How does a small helical protein hold on to a surface that mixes oily side chains, charges and exposed backbone? Covering nonpolar groups is favorable, but every polar group that loses its water needs a new partner. That is the problem posed by this site on an ANTAR domain-containing protein from Mycobacteriaceae.

The target sequence is: MFTASNPLDSVSATVTFGGHLVGVALAPRVVEMTEAELAEEIVVIAALARRQSMAAQHVVVAGYMAELGHDCVAVRSLLEDQVGLPSPASVLAARAALFAERYAEEVD

We start from this 74-residue minibinder: SPPSEDALARGLRRYIRAAAGGTAPEEEEDEEVREIFREFEEFLERLEERERREGNEEFAEDVREMREMVRLLL

Predicted starting complex, target first:
């Protein structure tokens, strides 16, 4: 199970290892949002949770390729660039960029 | 690059498409991909057994899910 949350922890989404959405958790403060704003937030956070599951799949596949004797730098490049399976570091960077862009305004 | 890298990359792209939307398998037969995926399925079996033995039940179930999808592509 892989869970992502927005910075306020008002919206969380949980997906399976394969990326299927299994749950959404909403904190009471979501009543301050319009229905459209909440729907968009859920979609965004669910997509982030799915990227986290893909990063977990990346680790499993990378472990297999390491067992076969492949170089770890080459493996990461192959999985990210040729397969489209982001690494954990890549997902963390994407999360940071998403949060900086989407949540630029401070919440006091 | 070694032939196993290229075949694995081709097979993994099929896997990701199937997982994301249930995309139909590609038409061309690719025996190299099939052979590599048989070996990958065996690796996942060993990993699942090890993780379950170590008490990591949730991760063992994750590995089993991946193994089932790989089997569908064989």
């Amino acid at each position: 199970m892989f869970t992502a949350s927005n910075p306020l922890d008002s919206v969380s989404a949980t997906v399976t290892f394969g990326g299927h959405l299994v749950g959404v958790a909403l904190a009471p403060r979501v009543v301050e949002m319009t229905e459209a704003e909440l729907a968009e937030e859920i979609v965004v956070i669910a997509a982030l949770a799915r990227r986290q599951s893909m990063a977990a799949q990346h680790v499993v596949v990378a472990g297999y390729m390491a067992e076969l004797g492949h170089d770890c730098v080459a493996v990461r490049s192959l999985l990210e660039d040729q397969v489209g399976l982001p690494s954990p570091a890549s997902v963390l960077a994407a999360r940071a960029a998403l949060f900086a862009e989407r949540y630029a305004e401070e919440v006091d | 690059s070694p032939p196993s890298e290229d075949a694995l990359a081709r097979g993994l792209r099929r896997y990701i498409r199937a997982a994301a939307g249930g995309t139909a398998p590609e038409e061309e037969e690719d025996e190299e991909v099939r052979e590599i995926f048989r070996e990958f399925e065996e690796f996942l079996e060993r990993l699942e057994e090890r993780e379950r033995r170590e008490g990591n039940e949730e991760f063992a179930e994750d590995v089993r899910e991946m193994r089932e999808m790989v089997r569908l592509l064989l």

Every structure here is a computer prediction, and every outcome is calculated from the modelled interface rather than measured. Each candidate is made from, and compared with, the best design so far, which we call the incumbent.

## E5P

On the binder's first helix, E5 rests against the target's H70 and hydrogen-bonds to it. What happens if it becomes proline?

The score is essentially unchanged, so the starting design stays. P5 still touches H70 without the hydrogen bond, and binder Y15 loses its bond to target Q57. Neither bond seems indispensable.

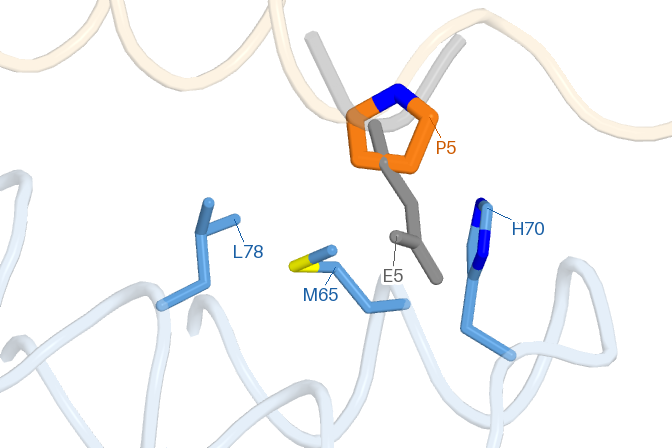
E5P near target M65, H70 and L78, with the old side chain in gray, the new one in orange and target residues in blue. In every panel, a dashed line is a polar contact in that particular model; the description keeps to bonds found in a majority of the models.

## Y15F

Binder Y15, also on helix 1, lies against target Q57 and hydrogen-bonds to it. How does the design respond when Y15F removes the hydroxyl?

Predicted affinity decreases sharply, and tyrosine stays. F15 only grazes Q57, binder P2 leaves target H70, and binder F40 loses a backbone hydrogen bond to target Y64. Since the previous candidate gives up the Q57 bond harmlessly, the wider loosening may explain more than that bond does.

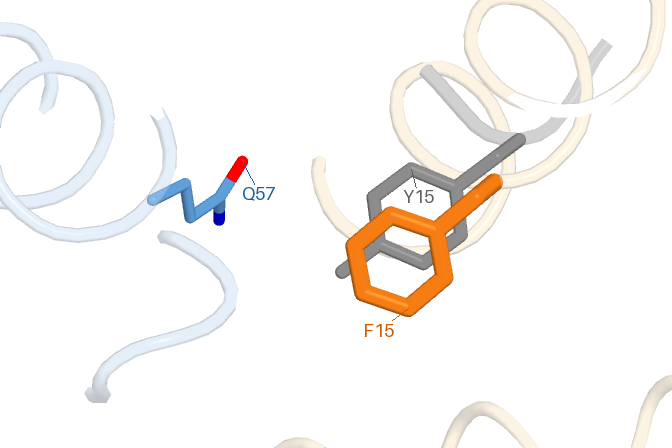
Y15F beside target Q57.

## L12K and E65K

Binder L12 sits against target V61 and V83, while E65, on helix 3, hydrogen-bonds to the backbone of target G18. What would lysine do at both positions?

The candidate scores far below the incumbent and is dropped. No reliable bound arrangement emerges. Burying a charge between two valines is a plausible cause, though the substitutions cannot be separated.

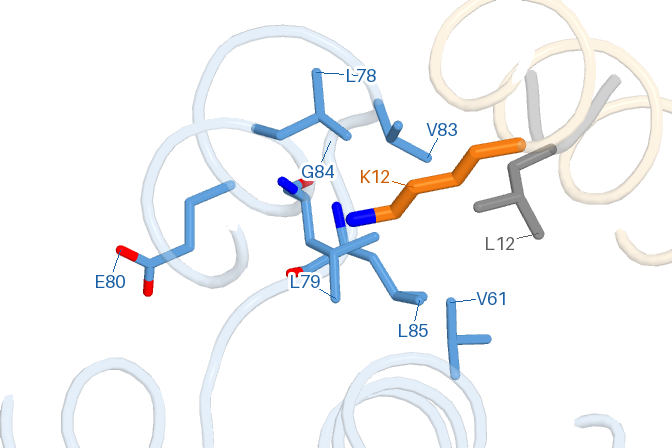
L12K overlaid on the incumbent's pose, among target V61, L78, L79, E80, V83, G84 and L85.

## E58Y and D62I

On binder helix 3, E58 brushes target M1 and D62 touches target F17. How does the design fare with tyrosine and isoleucine replacing these acids?

It takes a predicted loss, so neither is kept. Y58 hydrogen-bonds to the M1 backbone, and I62 meets target F2 and A56. However, binder E65 switches its bond from target G18 to M1, and binder P2 leaves target H70. The new contacts may come at the expense of overall fit.

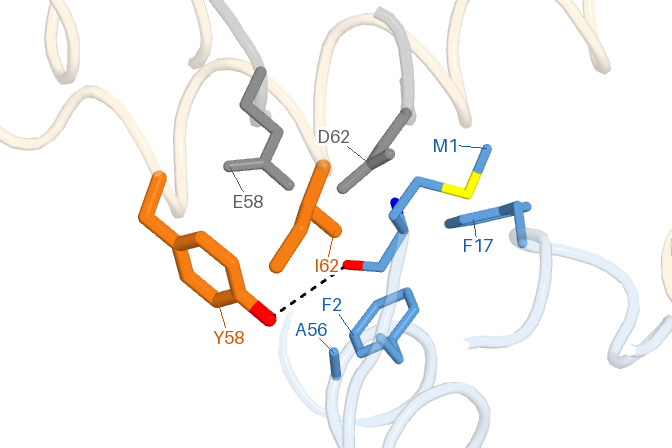
D62I and E58Y with target M1, F2, F17 and A56.

## A20E and D62V

A20, on binder helix 1, has no consistent partner, and D62 still touches target F17. What follows if they become glutamate and valine?

Predicted affinity increases, and this becomes the incumbent. E20 forms a salt bridge with target R50 and a backbone hydrogen bond with target H20. V62 settles against target F2 and binder A19 reaches F17, although binder E65 loses its bond to target G18. Both the charge pair and the nonpolar contact could contribute.

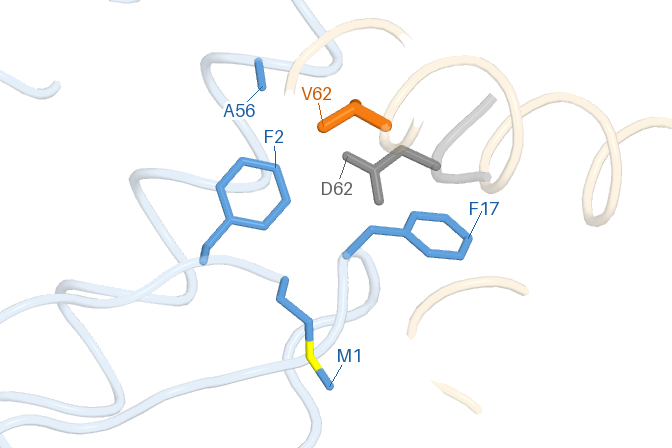
D62V with target M1, F2, F17 and A56.

## P3K and M66N

P3, in the binder's opening loop, touches target L68, while M66 on helix 3 lies across target Q57 and V60. How do lysine and asparagine compare?

They bring a large predicted loss and are discarded. K3 finds no lasting contact, and N66 touches target F17 instead of Q57 and V60. Despite some new packing elsewhere, binder R13 and Y15 lose their hydrogen bonds to the target. A short, polar amide probably fills methionine's space poorly, but P3K may share the blame.

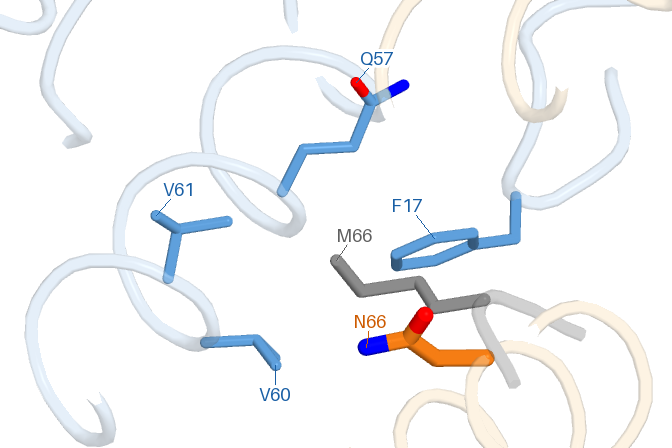
M66N among target F17, Q57, V60 and V61.

## M69R

Binder M69, on helix 3, leans on target F17. What does a charged arginine do here?

Predicted affinity holds about level, and the incumbent stays. R69 still contacts F17, though binder A19 no longer does. Arginine's long hydrocarbon stem may stand in for methionine.

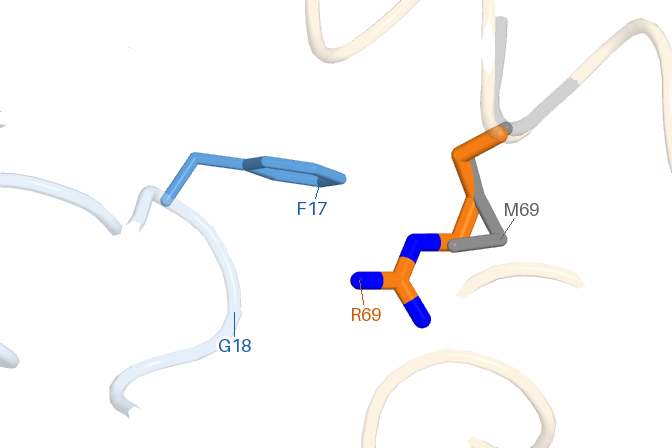
M69R beside target F17 and G18.

## F40Q and F43Y

On binder helix 2, F40 meets target Y64, and F43 covers target G63, Y64 and E67. What if both become more polar, as glutamine and tyrosine?

The score falls far below the incumbent's, so both phenylalanines remain. The complex is too uncertain to read contacts from. Weakening the nonpolar cover around Y64 is a reasonable guess, with either substitution potentially responsible.

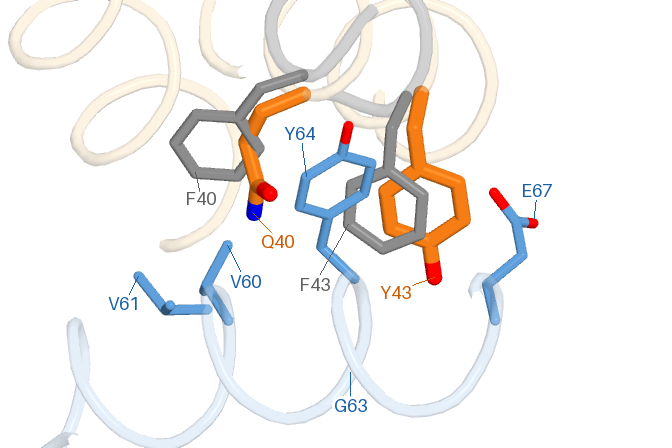
F43Y and F40Q overlaid on the incumbent's pose, with target V60, V61, G63, Y64 and E67.

## M69V

Return to binder M69 and its contact with target F17. What should we expect from a short, branched valine?

The result is a predicted gain, and M69V is carried forward. V69 only skims F17, while binder A19 and V62 loosen their contacts with target F17 and F2, respectively. These contacts do not explain the improvement.

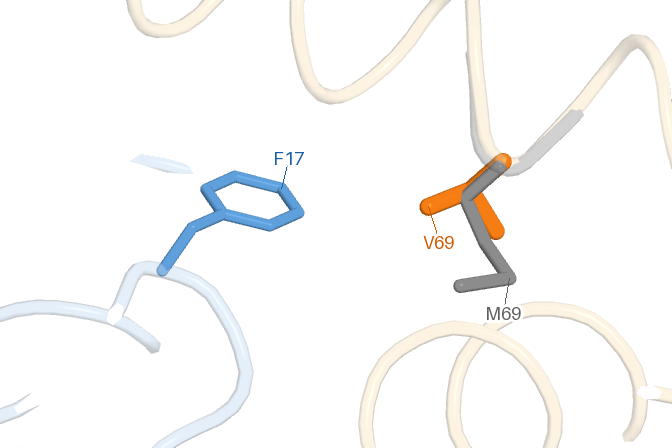
M69V beside target F17.

## A9P and L12V

On binder helix 1, A9 lightly touches target Q82 and V83, and L12 rests on target V61 and V83. How do proline and valine serve in their places?

Predicted affinity decreases steeply, and the pair is set aside. The binder cannot be placed with confidence. Proline may distort the helix, since it lacks a backbone NH, and valine may fall short of the surface that leucine reaches.

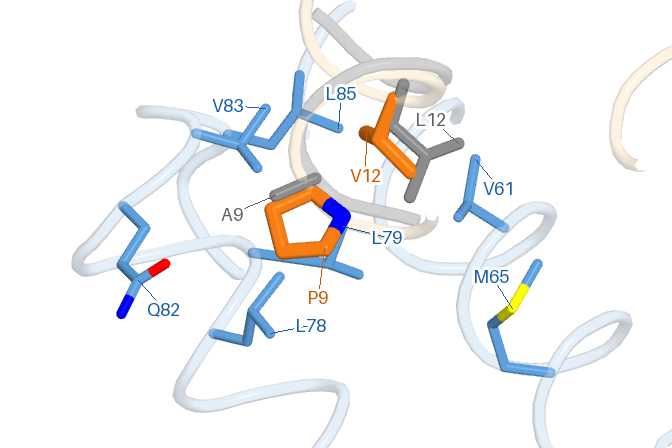
L12V and A9P with target V61, M65, L78, L79, Q82, V83 and L85.

## L8V and F43L

Binder L8, on helix 1, contacts target H70, and F43 spans target G63, Y64 and E67. What happens when both shrink, to valine and leucine, but stay nonpolar?

The predicted loss is large, and the incumbent stands. With no dependable model of the complex, we can only infer that size or shape matters, beyond oiliness, at one or both positions.

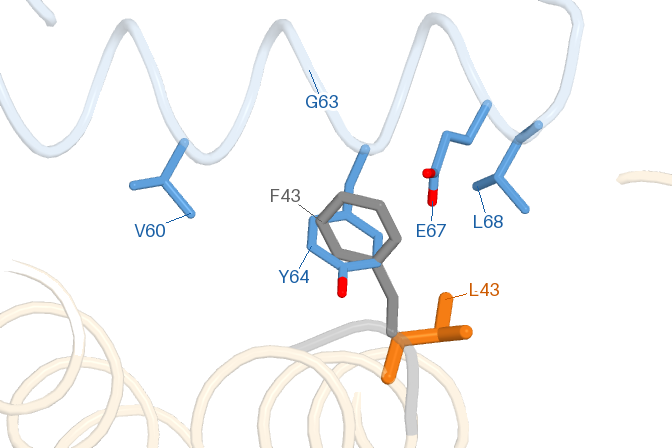
F43L with target V60, G63, Y64, E67 and L68.

## A19Q and E20Y

Binder A19 sits at the fringe of target F17, G18 and Q57, while its neighbor E20 bonds with target R50 and H20. Where do glutamine and tyrosine leave the score?

Below the incumbent's, so neither is adopted. Q19 contacts F17 and G18, and Y20 lies against target G18, R50 and M54. The added packing apparently fails to repay the lost salt bridge and backbone hydrogen bond.

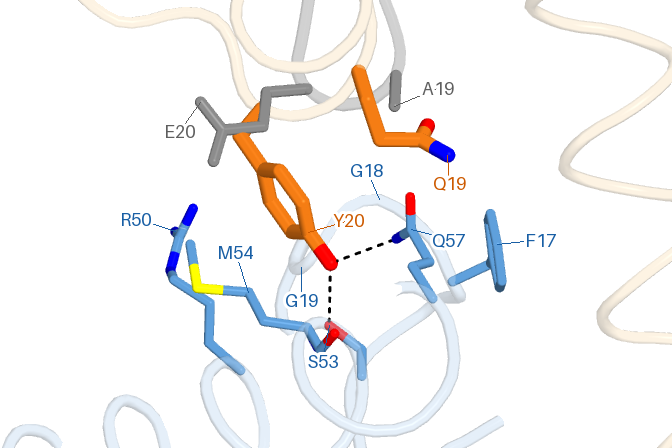
E20Y and A19Q with target F17, G18, G19, R50, S53, M54 and Q57.

## A9V and V62Y

Binder A9 makes only glancing contact with target Q82 and V83, as V62 does with target F2, F17 and A56. What comes of enlarging them to valine and tyrosine?

Predicted affinity decreases, and the smaller residues stay. V9 now presses on target L78 and Q82, while Y62 meets target M1, F2 and F17 and hydrogen-bonds to the M1 backbone. Nothing in these contacts accounts for the loss, a reminder that touching more surface need not help.

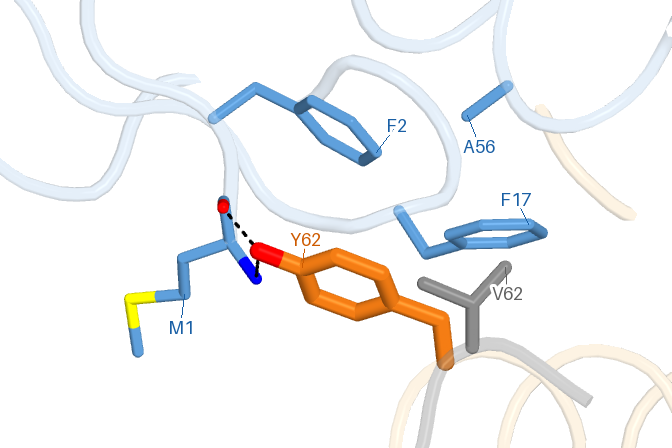
V62Y with target M1, F2, F17 and A56.

## V63F and E65Y

On binder helix 3, V63 just reaches target V60, and E65 now rests on target F17. How does the interface take to phenylalanine and tyrosine here?

This candidate scores far below the incumbent and goes no further. Its placement on the target is unresolved. One or both rings might crowd the interface or the binder's own helices.

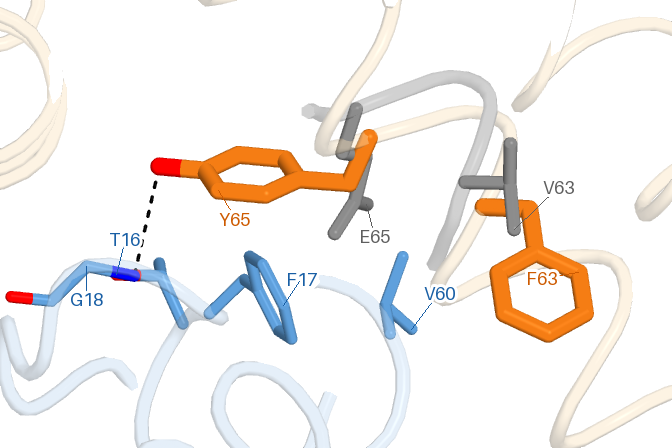
E65Y and V63F with target T16, F17, G18 and V60.

## I16V and F40N

I16, on binder helix 1, touches target L85, and F40 lies against target Y64. What is the effect of valine at the first and asparagine at the second?

A large predicted loss rules the pair out, and no trustworthy complex appears. Both candidates with an amide at binder position 40 fare badly, which suggests a need for nonpolar bulk, but each also carries another substitution.

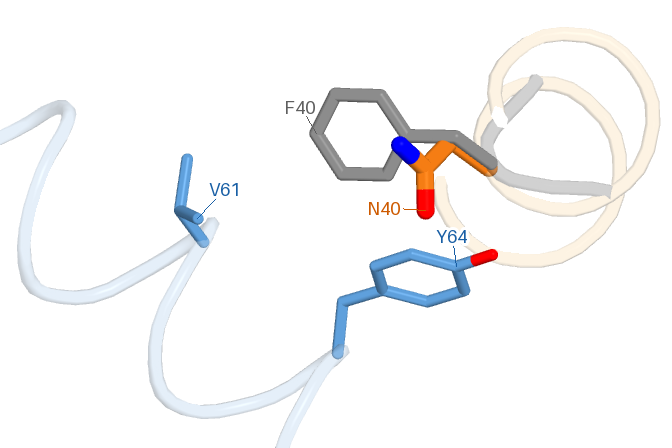
F40N overlaid on the incumbent's pose, beside target V61 and Y64.

## M66V

Binder M66 now reaches target F17, Q57 and V60. How does valine do in its place?

It scores below the incumbent, so methionine is retained. V66 keeps F17 and V60 but misses Q57. Packing shifts along the other two helices, and binder R13 loses its bond to the backbone of target Q82. The earlier asparagine candidate loses those same two contacts, so methionine's length probably helps seat the binder.

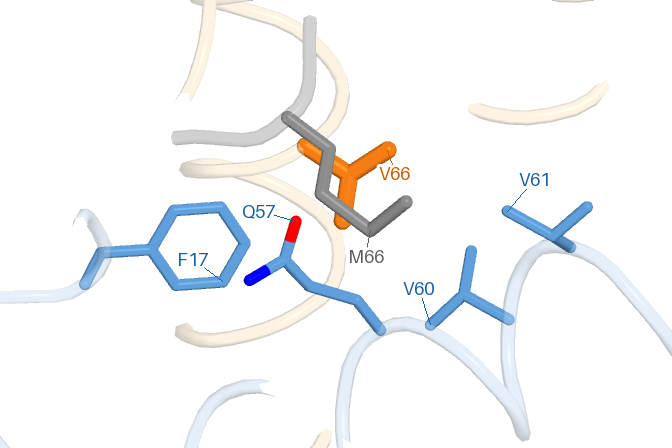
M66V among target F17, Q57, V60 and V61.

## L12F and I16R

Binder L12 contacts target V61 and V83, and one turn along, I16 contacts target L85. What do phenylalanine and arginine make of these positions?

Predicted affinity increases, and both enter the new incumbent. F12 keeps V61 and V83 and adds target Y64 and M65. R16 runs along target V83, G84 and L85 and hydrogen-bonds to the G84 backbone, while binder L8, A9 and R13 also gain packing. The ring plausibly fills a nonpolar hollow as arginine satisfies exposed backbone, but the credit cannot be divided.

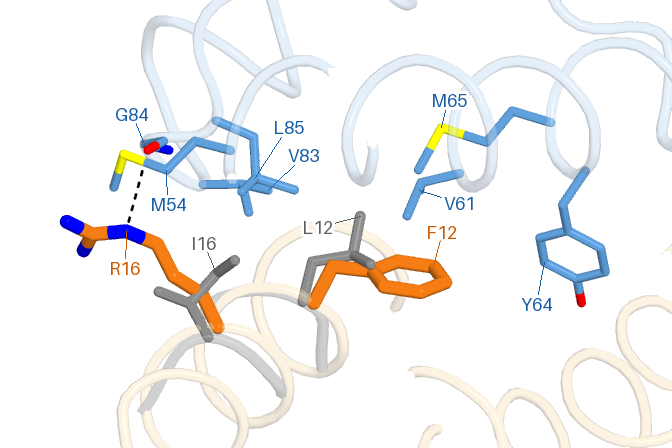
L12F and I16R with target M54, V61, Y64, M65, V83, G84 and L85.

## F12N

Binder F12 lies among target V61, Y64, M65 and V83. What happens when it alone becomes asparagine?

Predicted affinity decreases greatly, and F12 is kept. The prediction settles on no clear binding position. This single substitution shows that position 12 matters, most likely because a small amide leaves nonpolar surface uncovered and is costly to bury.

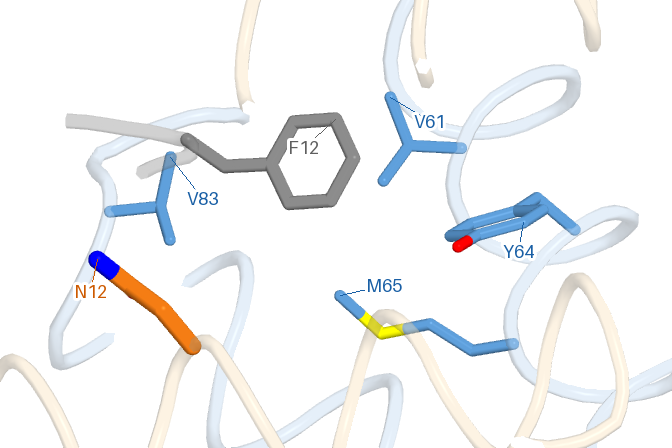
F12N overlaid on the incumbent's pose, among target V61, Y64, M65 and V83.

## F43S and L47E

On binder helix 2, F43 covers target G63, Y64 and E67, and L47 touches target V60. How does the design score with serine and glutamate instead?

Far below the incumbent, which remains in place. S43 touches Y64 and hydrogen-bonds to E67, and binder R16 adds a bond to the backbone of target V83, but E47 has no stable partner. The new hydrogen bonds seem a poor exchange for the lost nonpolar packing.

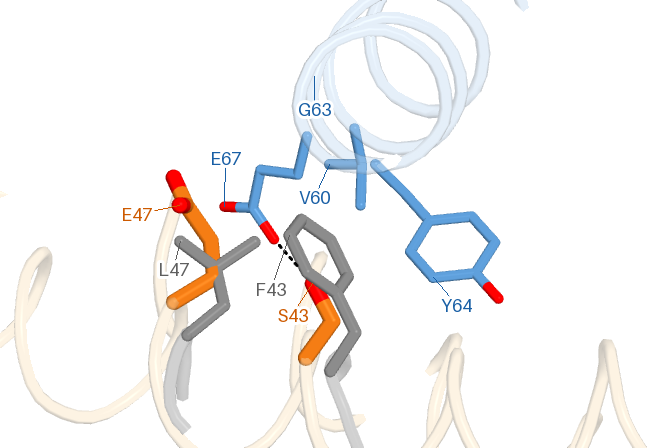
F43S and L47E with target V60, G63, Y64 and E67.

## What the target asks of a binder

The best design overall carries L12F, I16R, A20E, D62V and M69V. It scores far above the start, and its interface is predicted with confidence.

Its sequence is: SPPSEDALARGFRRYRRAAEGGTAPEEEEDEEVREIFREFEEFLERLEERERREGNEEFAEVVREMREVVRLLL

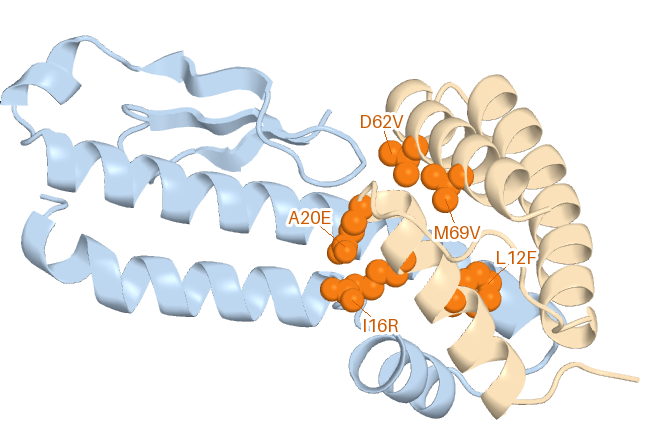
The whole final complex, with the target in pale blue, the binder in pale orange and side chains that differ from the start as orange spheres.

The predictions favor a nonpolar center built from all three binder helices. Binder F12, F40 and F43 surround target Y64, while binder L47, F59 and M66 cover target V60. Single substitutions support a large nonpolar residue at 12, methionine's reach at 66 and tyrosine at 15. The case for phenylalanine at 40 and 43 and leucine at 47 rests on paired changes.

Around that center, the predictions favor polar side chains with specific partners. Binder R13 and R16 bond to the backbone of target Q82 and G84, and binder E20 and R46 pair with target R50 and E67. Near target F2 and F17, modest size appears sufficient, with valine at binder positions 62 and 69.

The predictions argue against shrinking the central side chains or making them polar, and, less certainly, against proline at binder position 9 or extra aromatic bulk along helix 3. They favor preserving the fit of the nonpolar center over simply adding contacts.